User: The starting design is an antibody Fv against a nucleotide-binding universal stress protein of the UspA family, from Propionibacteriales. How does it sit?

Starting design: VH: QVQLVQSGAEVKKPGASVKVSCKASGYTFTYYFINWVRQAPGQGLEWMGDIFPHNGKTQYDKKFQGRVTMTRDTSISTAYMELSRLRSDDTAVYYCARLRLTDEILTGMDVWGQGTTVTVSS VL: DIQMTQSPSFLSASVGDRVTITCRASQGIEKYLAWYQQKPEKAPKRLIYAASSLASGVPSRFSGSGSGTEFTLTISSLQPEDFATYYCQQIVFEPVTFGQGTKLEIK

Target: MRLAVWVTEGTWPATIDAARDLIGDDQAEVMLIHVLEAGRPPREGFGSLMGRGRVRRSEEQLHQWSEEAAQQMLDQAAERLGRPATVRLETGFPERIVTAVADEVDYLVIGRDGDRSRLGPHSLGKHTRFVVDHAPCRVLLIWPGDVPSSGSLPPPPPDR

The two are predicted to dock like this:
Amino acid sequence: MRLAVWVTEGTWPATIDAARDLIGDDQAEVMLIHVLEAGRPPREGFGSLMGRGRVRRSEEQLHQWSEEAAQQMLDQAAERLGRPATVRLETGFPERIVTAVADEVDYLVIGRDGDRSRLGPHSLGKHTRFVVDHAPCRVLLIWPGDVPSSGSLPPPPPDR
Amino acid sequence: QVQLVQSGAEVKKPGASVKVSCKASGYTFTYYFINWVRQAPGQGLEWMGDIFPHNGKTQYDKKFQGRVTMTRDTSISTAYMELSRLRSDDTAVYYCARLRLTDEILTGMDVWGQGTTVTVSS
Amino acid sequence: DIQMTQSPSFLSASVGDRVTITCRASQGIEKYLAWYQQKPEKAPKRLIYAASSLASGVPSRFSGSGSGTEFTLTISSLQPEDFATYYCQQIVFEPVTFGQGTKLEIK
């Protein structure tokens, strides 16, 4: 089986464990992927021409540190998986990159990265919602921690 | 689940040093800046500096430069702030707070420690 | 240093009132402003980031607006738990700076 795990900060221990459980004793081709969003660097706007303020950190420095931290997270995820995997660190639009990866695999493992205090659609971030809706593969969607109680369900929409 | 837990209150004499700890749990410690912010009694919030735990790089407000040292131990997910040559006007509650690396200027400080009261009295 | 000036410094209001707190930056910070709520003897809690984005778990009666140098925090209908001190913050320019605070008390 071909399996991708979308490694995201705050979710990856659970998604890695779920991937391991899904594979069991089977042969599997595993990919661990993380996507750095194309970030907006701090701007030196018109204020820097009129004032003496300095932007705290350069775009290059933040990008370099983001890559280093993301690679460390992927390395820790690979160690936790405990079997061979392809590690991919990408920069770009998460929803497009992960959806494209989903076309290459049988399963995509995703963690709920939104509001995890209650059941409902807000448990998914916007990029994650897009991938769940458009992924052309089987999706295993994981609560990364304790599952909220059924008492946290939002009321149903009106006229339904 | 995500939390920052700080060391207990300290009473110090002028001229001494204090080292406050901030233990992180429930998230990837090296992926967030740790900021240190203090609040004197009845006063507002004052930023002291930050550290990026992955590489240990720091940035300090110039008013604390030379007196403050921020460090971390990634093996126990703990950040430290040491303030030396204490004066009575260093009496404050000292907070640690995390800031996401990729959203540094966008998100602000989303999780704060409970605070550590440091009292400097002769 | 970027000076963050809040107005008013003190506000007295009743449950159910709409209140507005303003924050002015001494130079442009685009939309990169956060709002915090702090109750006595408690750590600050983030309410708003990026000027107008509501933090997770914060009631929808809180809203933020503004860009550049002028920003507002609005509470549409005050609840008893909203009586606190509110701070704005910028983190774009060195050093990180907070507003002086706005204390909101029950009338």

Advisor: Every structure and outcome here comes from prediction rather than measurement. Numbering is sequential along each chain.

Heavy-chain F33, F52, K57 and L101 gather around the target's helical W65, while heavy-chain Y31 and Y32 meet target E9. Heavy-chain D50 and E104 form salt bridges with target R56 and R57, and light-chain CDR-L3 lies along target G53 to R56. Each trial is compared with the parent, the best design so far.

User: Is heavy-chain Y31M with light-chain F93D worse at binding than the parent?

Advisor: No, it's predicted to be better, and becomes the parent. Heavy-chain M31 keeps the tyrosine's contacts with target E9, A69 and A70 and also reaches M73, perhaps because a flexible side chain fits this patch. Light-chain F93 rests against target G53 and V55, whereas aspartate only grazes L49 and R56.

The pose shifts: heavy-chain L101 gains target L62, heavy-chain D50 keeps only its R57 bridge, and heavy-chain E104 loses both bridges and nears the like-charged target E37. Neither mutation can take sole credit.

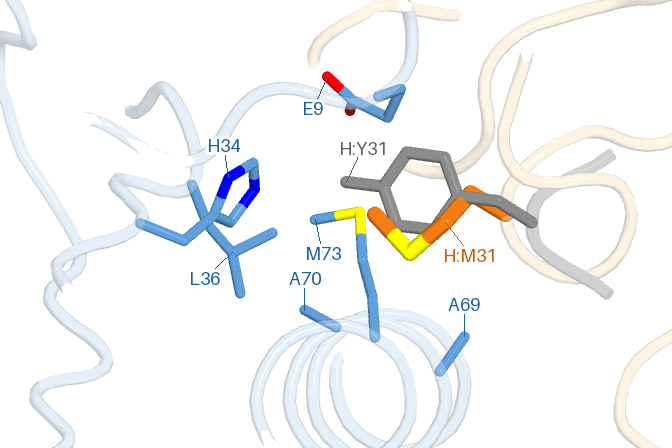
Heavy-chain Y31M, old side chain gray and new orange, with target residues including E9, A69, A70 and M73 in blue. These views use one predicted model apiece and draw its polar contacts as dashes; only those that persist from model to model count as bonds in the text.

User: What's the effect of heavy-chain D50Q with light-chain S56R?

Advisor: Negative, and strongly so in the prediction. The parent stays. The variant cannot be placed reliably, so its contacts are unknown. In the parent, light-chain S56 has no stable contact, while heavy-chain D50 pairs with target R57. Removing that negative charge is a plausible cause, though the added arginine could contribute.

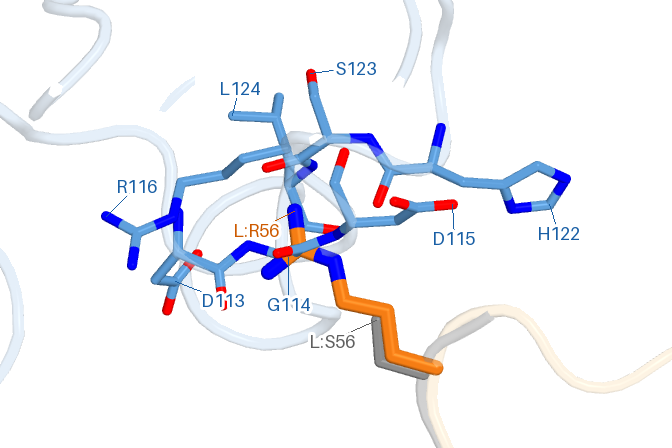
Light-chain S56R, overlaid on the parent's pose, with target D113 to R116 and H122 to L124.

User: Does heavy-chain M31I bind less or more avidly than the parent?

Advisor: Far less avidly, by prediction, so methionine stays. No dependable pose emerges. Isoleucine is also hydrophobic, but it is shorter and branches near the backbone, so it may not fit where methionine lies against target E9, A69, A70 and M73. Tyrosine, which also occupies this site, lacks that early branch.

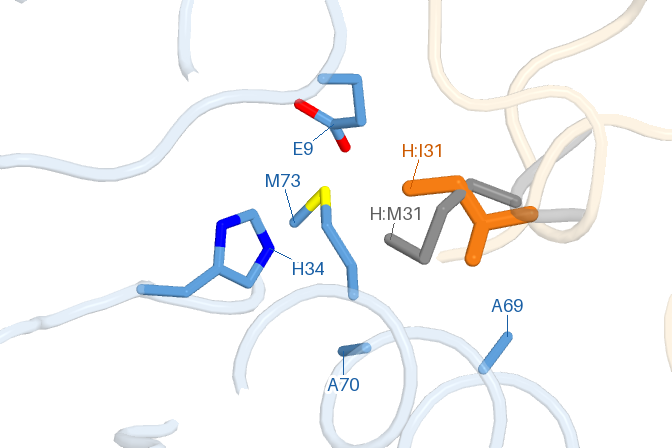
Heavy-chain M31I, overlaid on the parent's pose, with target E9, H34, A69, A70 and M73.

User: Claim: heavy-chain L106W with light-chain E94Y binds better than the parent. Agree or disagree?

Advisor: Disagree; it's predicted to bind worse and is set aside. The tryptophan reaches target V55, where leucine has no lasting contact. The tyrosine lies against target R56 and R57 and hydrogen-bonds to R57, while glutamate only brushes them. However, heavy-chain N55 loses target W65 and heavy-chain Q59 loses target R57, so the added bulk may cost more than it supplies.

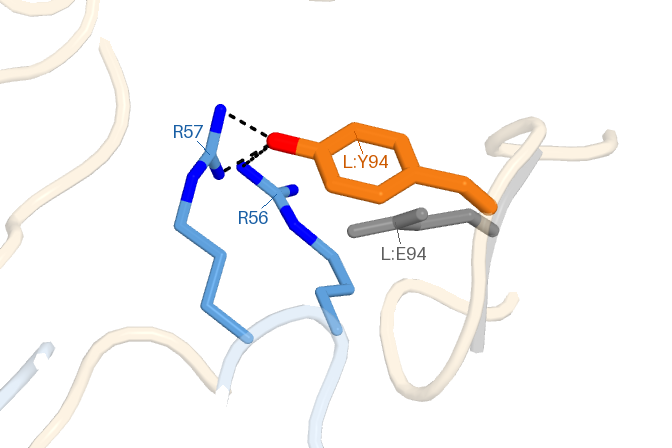
Light-chain E94Y with target R56 and R57.

User: Would heavy-chain R100K/D103P bind more weakly than the parent, or more strongly?

Advisor: More strongly, the prediction says, and both mutations carry forward. Lysine preserves arginine's salt bridge to target E9. Proline, like aspartate, only skims the target loop around E37 and G39, and light-chain E94 settles against target R56. Proline might stiffen CDR-H3 or relieve repulsion from target E37, but the contacts don't clearly explain the gain.

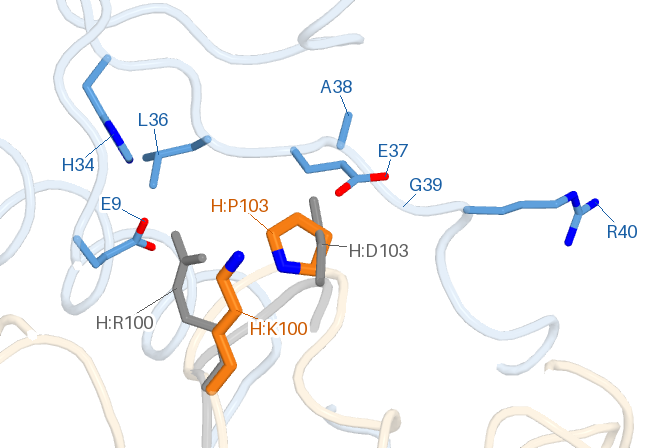
Heavy-chain R100K/D103P with target E9, H34 and L36 to R40.

User: Is heavy-chain G26E with light-chain Y49V worse at binding than the parent?

Advisor: No, they're predicted to be comparable, and the parent stays. Heavy-chain position 26 hardly reaches target G10 and R116 with either residue. Light-chain position 49, in the framework, makes no consistent contact before or after. Both seem peripheral.

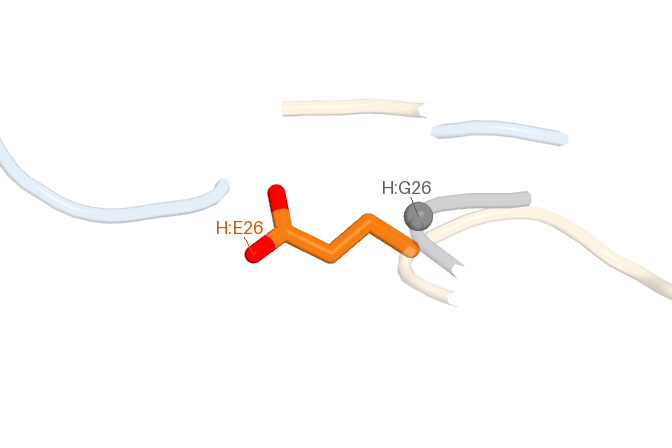
Heavy-chain G26E, with no target residue near enough to draw.

User: What does heavy-chain T102N do to binding?

Advisor: Positive, as computed, making this the new parent. Threonine has no regular partner, whereas asparagine hydrogen-bonds to the backbone of target E37. Its amide reaches farther than threonine's hydroxyl and may anchor the loop. Heavy-chain P103 and E104 also gain contact with target L62 and H63 respectively, although heavy-chain F33 leaves target L62 and light-chain E94 leaves target R56.

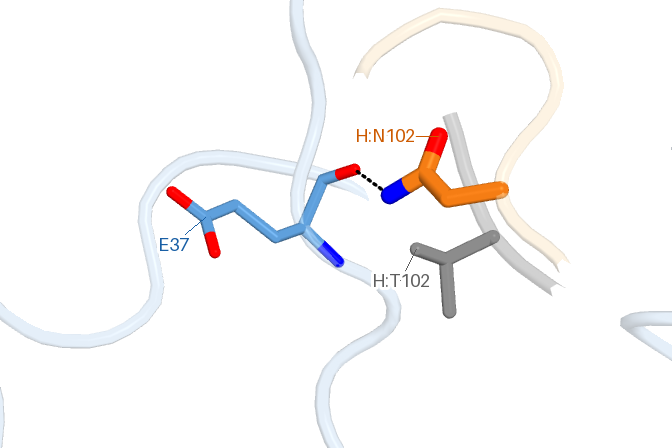
Heavy-chain T102N with target E37.

User: Claim: heavy-chain L101Y/E104S binds better than the parent. Agree or disagree?

Advisor: Disagree; predicted binding is about equal, so neither is kept. Leucine touches target L62, W65 and S66, while tyrosine touches L62 and H63. Serine keeps glutamate's hydrogen bond to the target G39 backbone, trades P41 and H63 for A38, and removes a negative charge near target E59.

As the pose shifts, light-chain E94 bridges to target R57 and heavy-chain F33 regains target L62, but heavy-chain P103 and I105 and light-chain E30 lose contacts. Gains and losses may cancel.

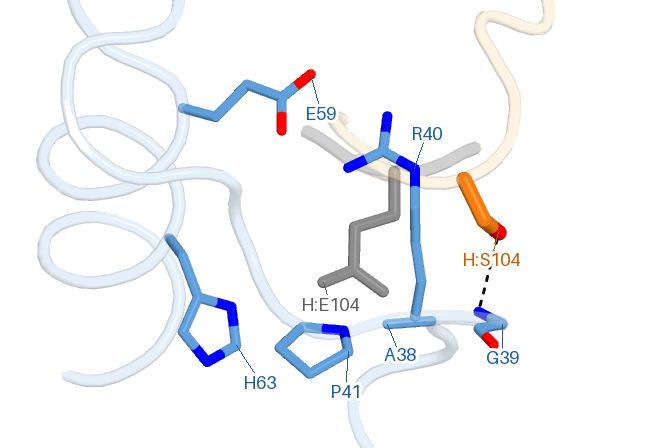
Heavy-chain E104S with target A38 to P41, E59 and H63.

User: Would heavy-chain Y32T make binding weaker or stronger?

Advisor: Much weaker, by prediction, so tyrosine stays. Its ring lies against target E9, while threonine makes no sustained contact. The salt bridge from heavy-chain K100 to E9 also disappears, suggesting that the ring supports that pairing. A new contact between heavy-chain P103 and target E59 evidently doesn't compensate.

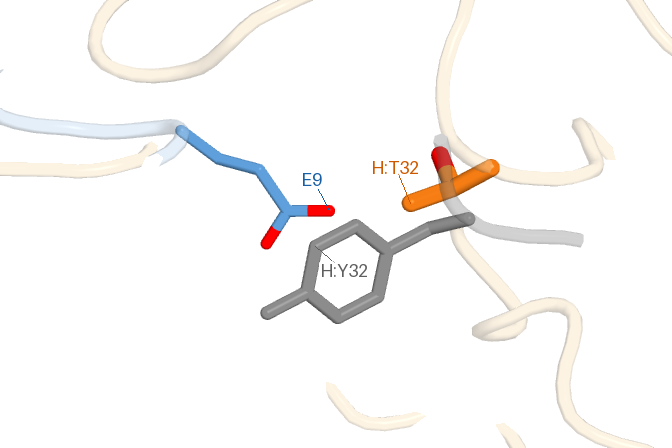
Heavy-chain Y32T with target E9.

User: Is heavy-chain H54N worse at binding than the parent?

Advisor: No, they're modelled as comparable, and histidine stays. Asparagine retains the hydrogen bond to target Q72 and the contact with A69, but gives up packing against E68 and Q72. Light-chain Y32 also loses target F46. A smaller polar residue appears sufficient here.

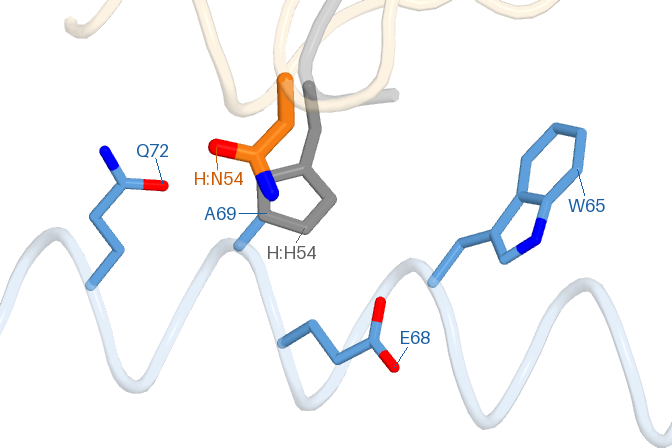
Heavy-chain H54N with target W65, E68, A69 and Q72.

User: What's the effect of heavy-chain Y32I with light-chain E94F?

Advisor: Negative, by a large predicted margin, so both are dropped. Phenylalanine reaches target R56 where glutamate has no settled contact, but isoleucine loses target E9, and heavy-chain K100 again loses its bridge. Heavy-chain P103 leaves target H63 and heavy-chain E104 loses its bond to target G39, despite some new packing elsewhere. The resemblance to Y32T points toward the missing ring.

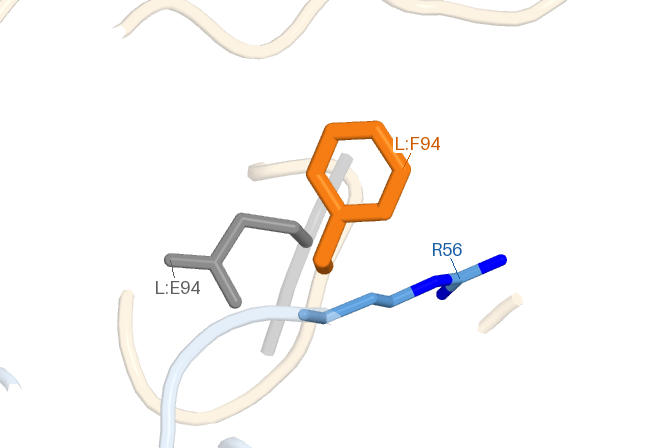
Light-chain E94F with target R56.

User: Does heavy-chain D50F/E104Y bind less or more avidly than the parent?

Advisor: Less avidly, as predicted, and the parent stands. Phenylalanine forfeits aspartate's bridge to target R57 and finds no replacement. Heavy-chain F33 and Q59 also lose R57, and heavy-chain N55 loses target W65. Tyrosine exchanges glutamate's contacts with target G39, P41 and H63 for A38 and P42. Aspartate may hold R57 in place for its neighbours, though this trial doesn't separate the mutations.

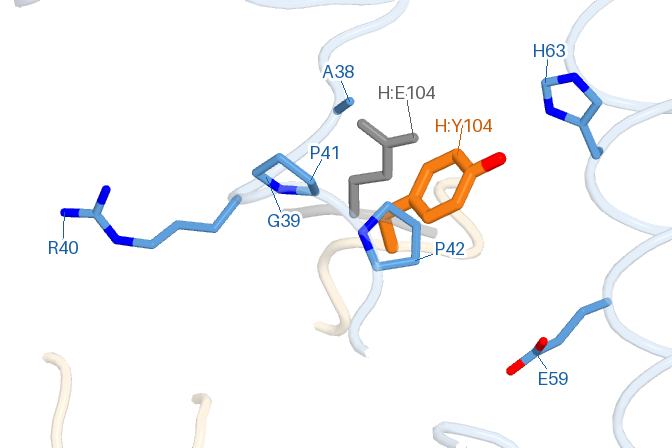
Heavy-chain E104Y with target A38 to P42, E59 and H63.

User: Claim: heavy-chain Q59W/E104Y binds better than the parent. Agree or disagree?

Advisor: Disagree; it's computed to be about equal and isn't adopted. Tryptophan rests against target R57 as glutamine does. Tyrosine touches target G39 and P41, without glutamate's backbone bond or H63 contact. Light-chain E94 gains a bridge to target R57, while light-chain Y32 loses target F46. Since E104Y is tolerated here, D50F is the likelier culprit in the previous trial.

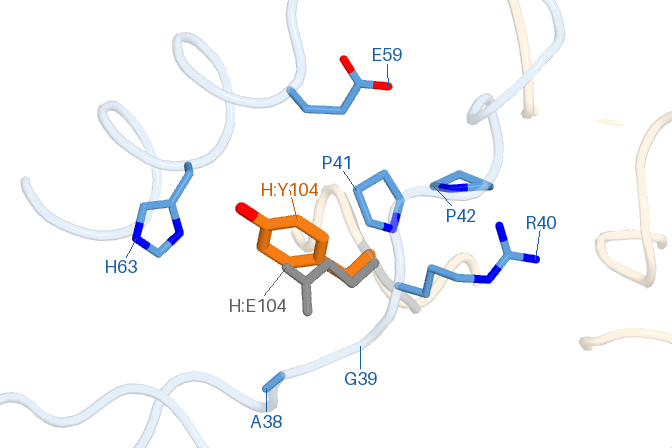
Heavy-chain E104Y with target residues including G39, P41, E59 and H63.

User: Would heavy-chain K57D bind more weakly than the parent, or more strongly?

Advisor: Probably neither; the predictions are roughly equal, and lysine stays. Both residues touch target W65. Aspartate adds a salt bridge to target R57, while heavy-chain H54 loses packing against target Q72. An extra bridge may earn little when its charges must shed water to pair.

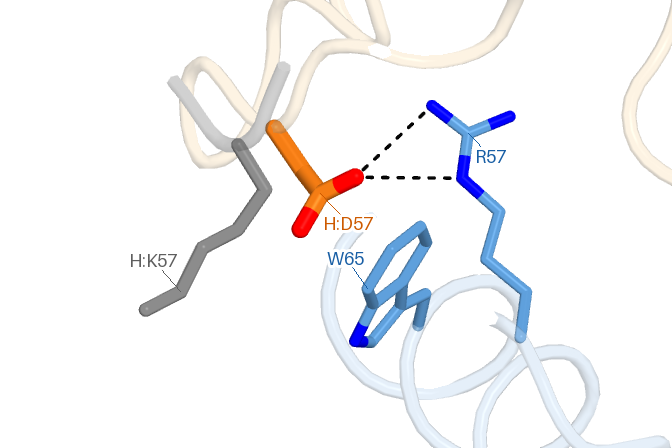
Heavy-chain K57D with target R57 and W65.

User: Which design is best overall?

Advisor: The one carrying heavy-chain Y31M/R100K/T102N/D103P and light-chain F93D. It is predicted to bind far better than the start, with a confidently modelled interface.

Its sequence: VH: QVQLVQSGAEVKKPGASVKVSCKASGYTFTMYFINWVRQAPGQGLEWMGDIFPHNGKTQYDKKFQGRVTMTRDTSISTAYMELSRLRSDDTAVYYCARLKLNPEILTGMDVWGQGTTVTVSS VL: DIQMTQSPSFLSASVGDRVTITCRASQGIEKYLAWYQQKPEKAPKRLIYAASSLASGVPSRFSGSGSGTEFTLTISSLQPEDFATYYCQQIVDEPVTFGQGTKLEIK

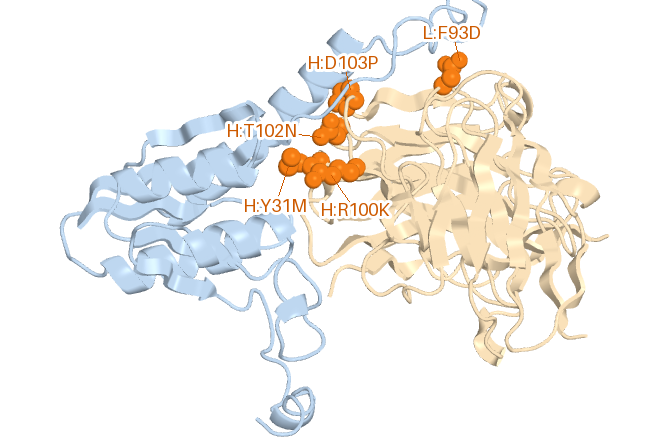
The whole final complex, target pale blue and binder pale orange, with side chains that differ from the start as orange spheres.

User: What does this target want from a binder?

Advisor: On the heavy chain, the predictions favor flexible, hydrophobic M31 against target A69, A70 and M73, aromatic Y32 and a positive residue at 100 around target E9, and acidic D50 facing target R57. They also favor the heavy-chain N102 amide bonding to the target E37 backbone, with P103 beside it. Heavy-chain F33, F52 and L101 supply hydrophobic packing around target W65. Light-chain Y32 and V92 meet target F46, and light-chain E30 pairs with target R43, though no trial varies those three.

Heavy-chain positions 54, 57, 59, 101 and 104 accept some alternatives without a predicted gain. The predictions disfavor isoleucine at heavy-chain 31, losing the ring at 32 and, judging from paired mutations, removing the charge at 50 or adding aromatic bulk at heavy-chain 106 and light-chain 94 together.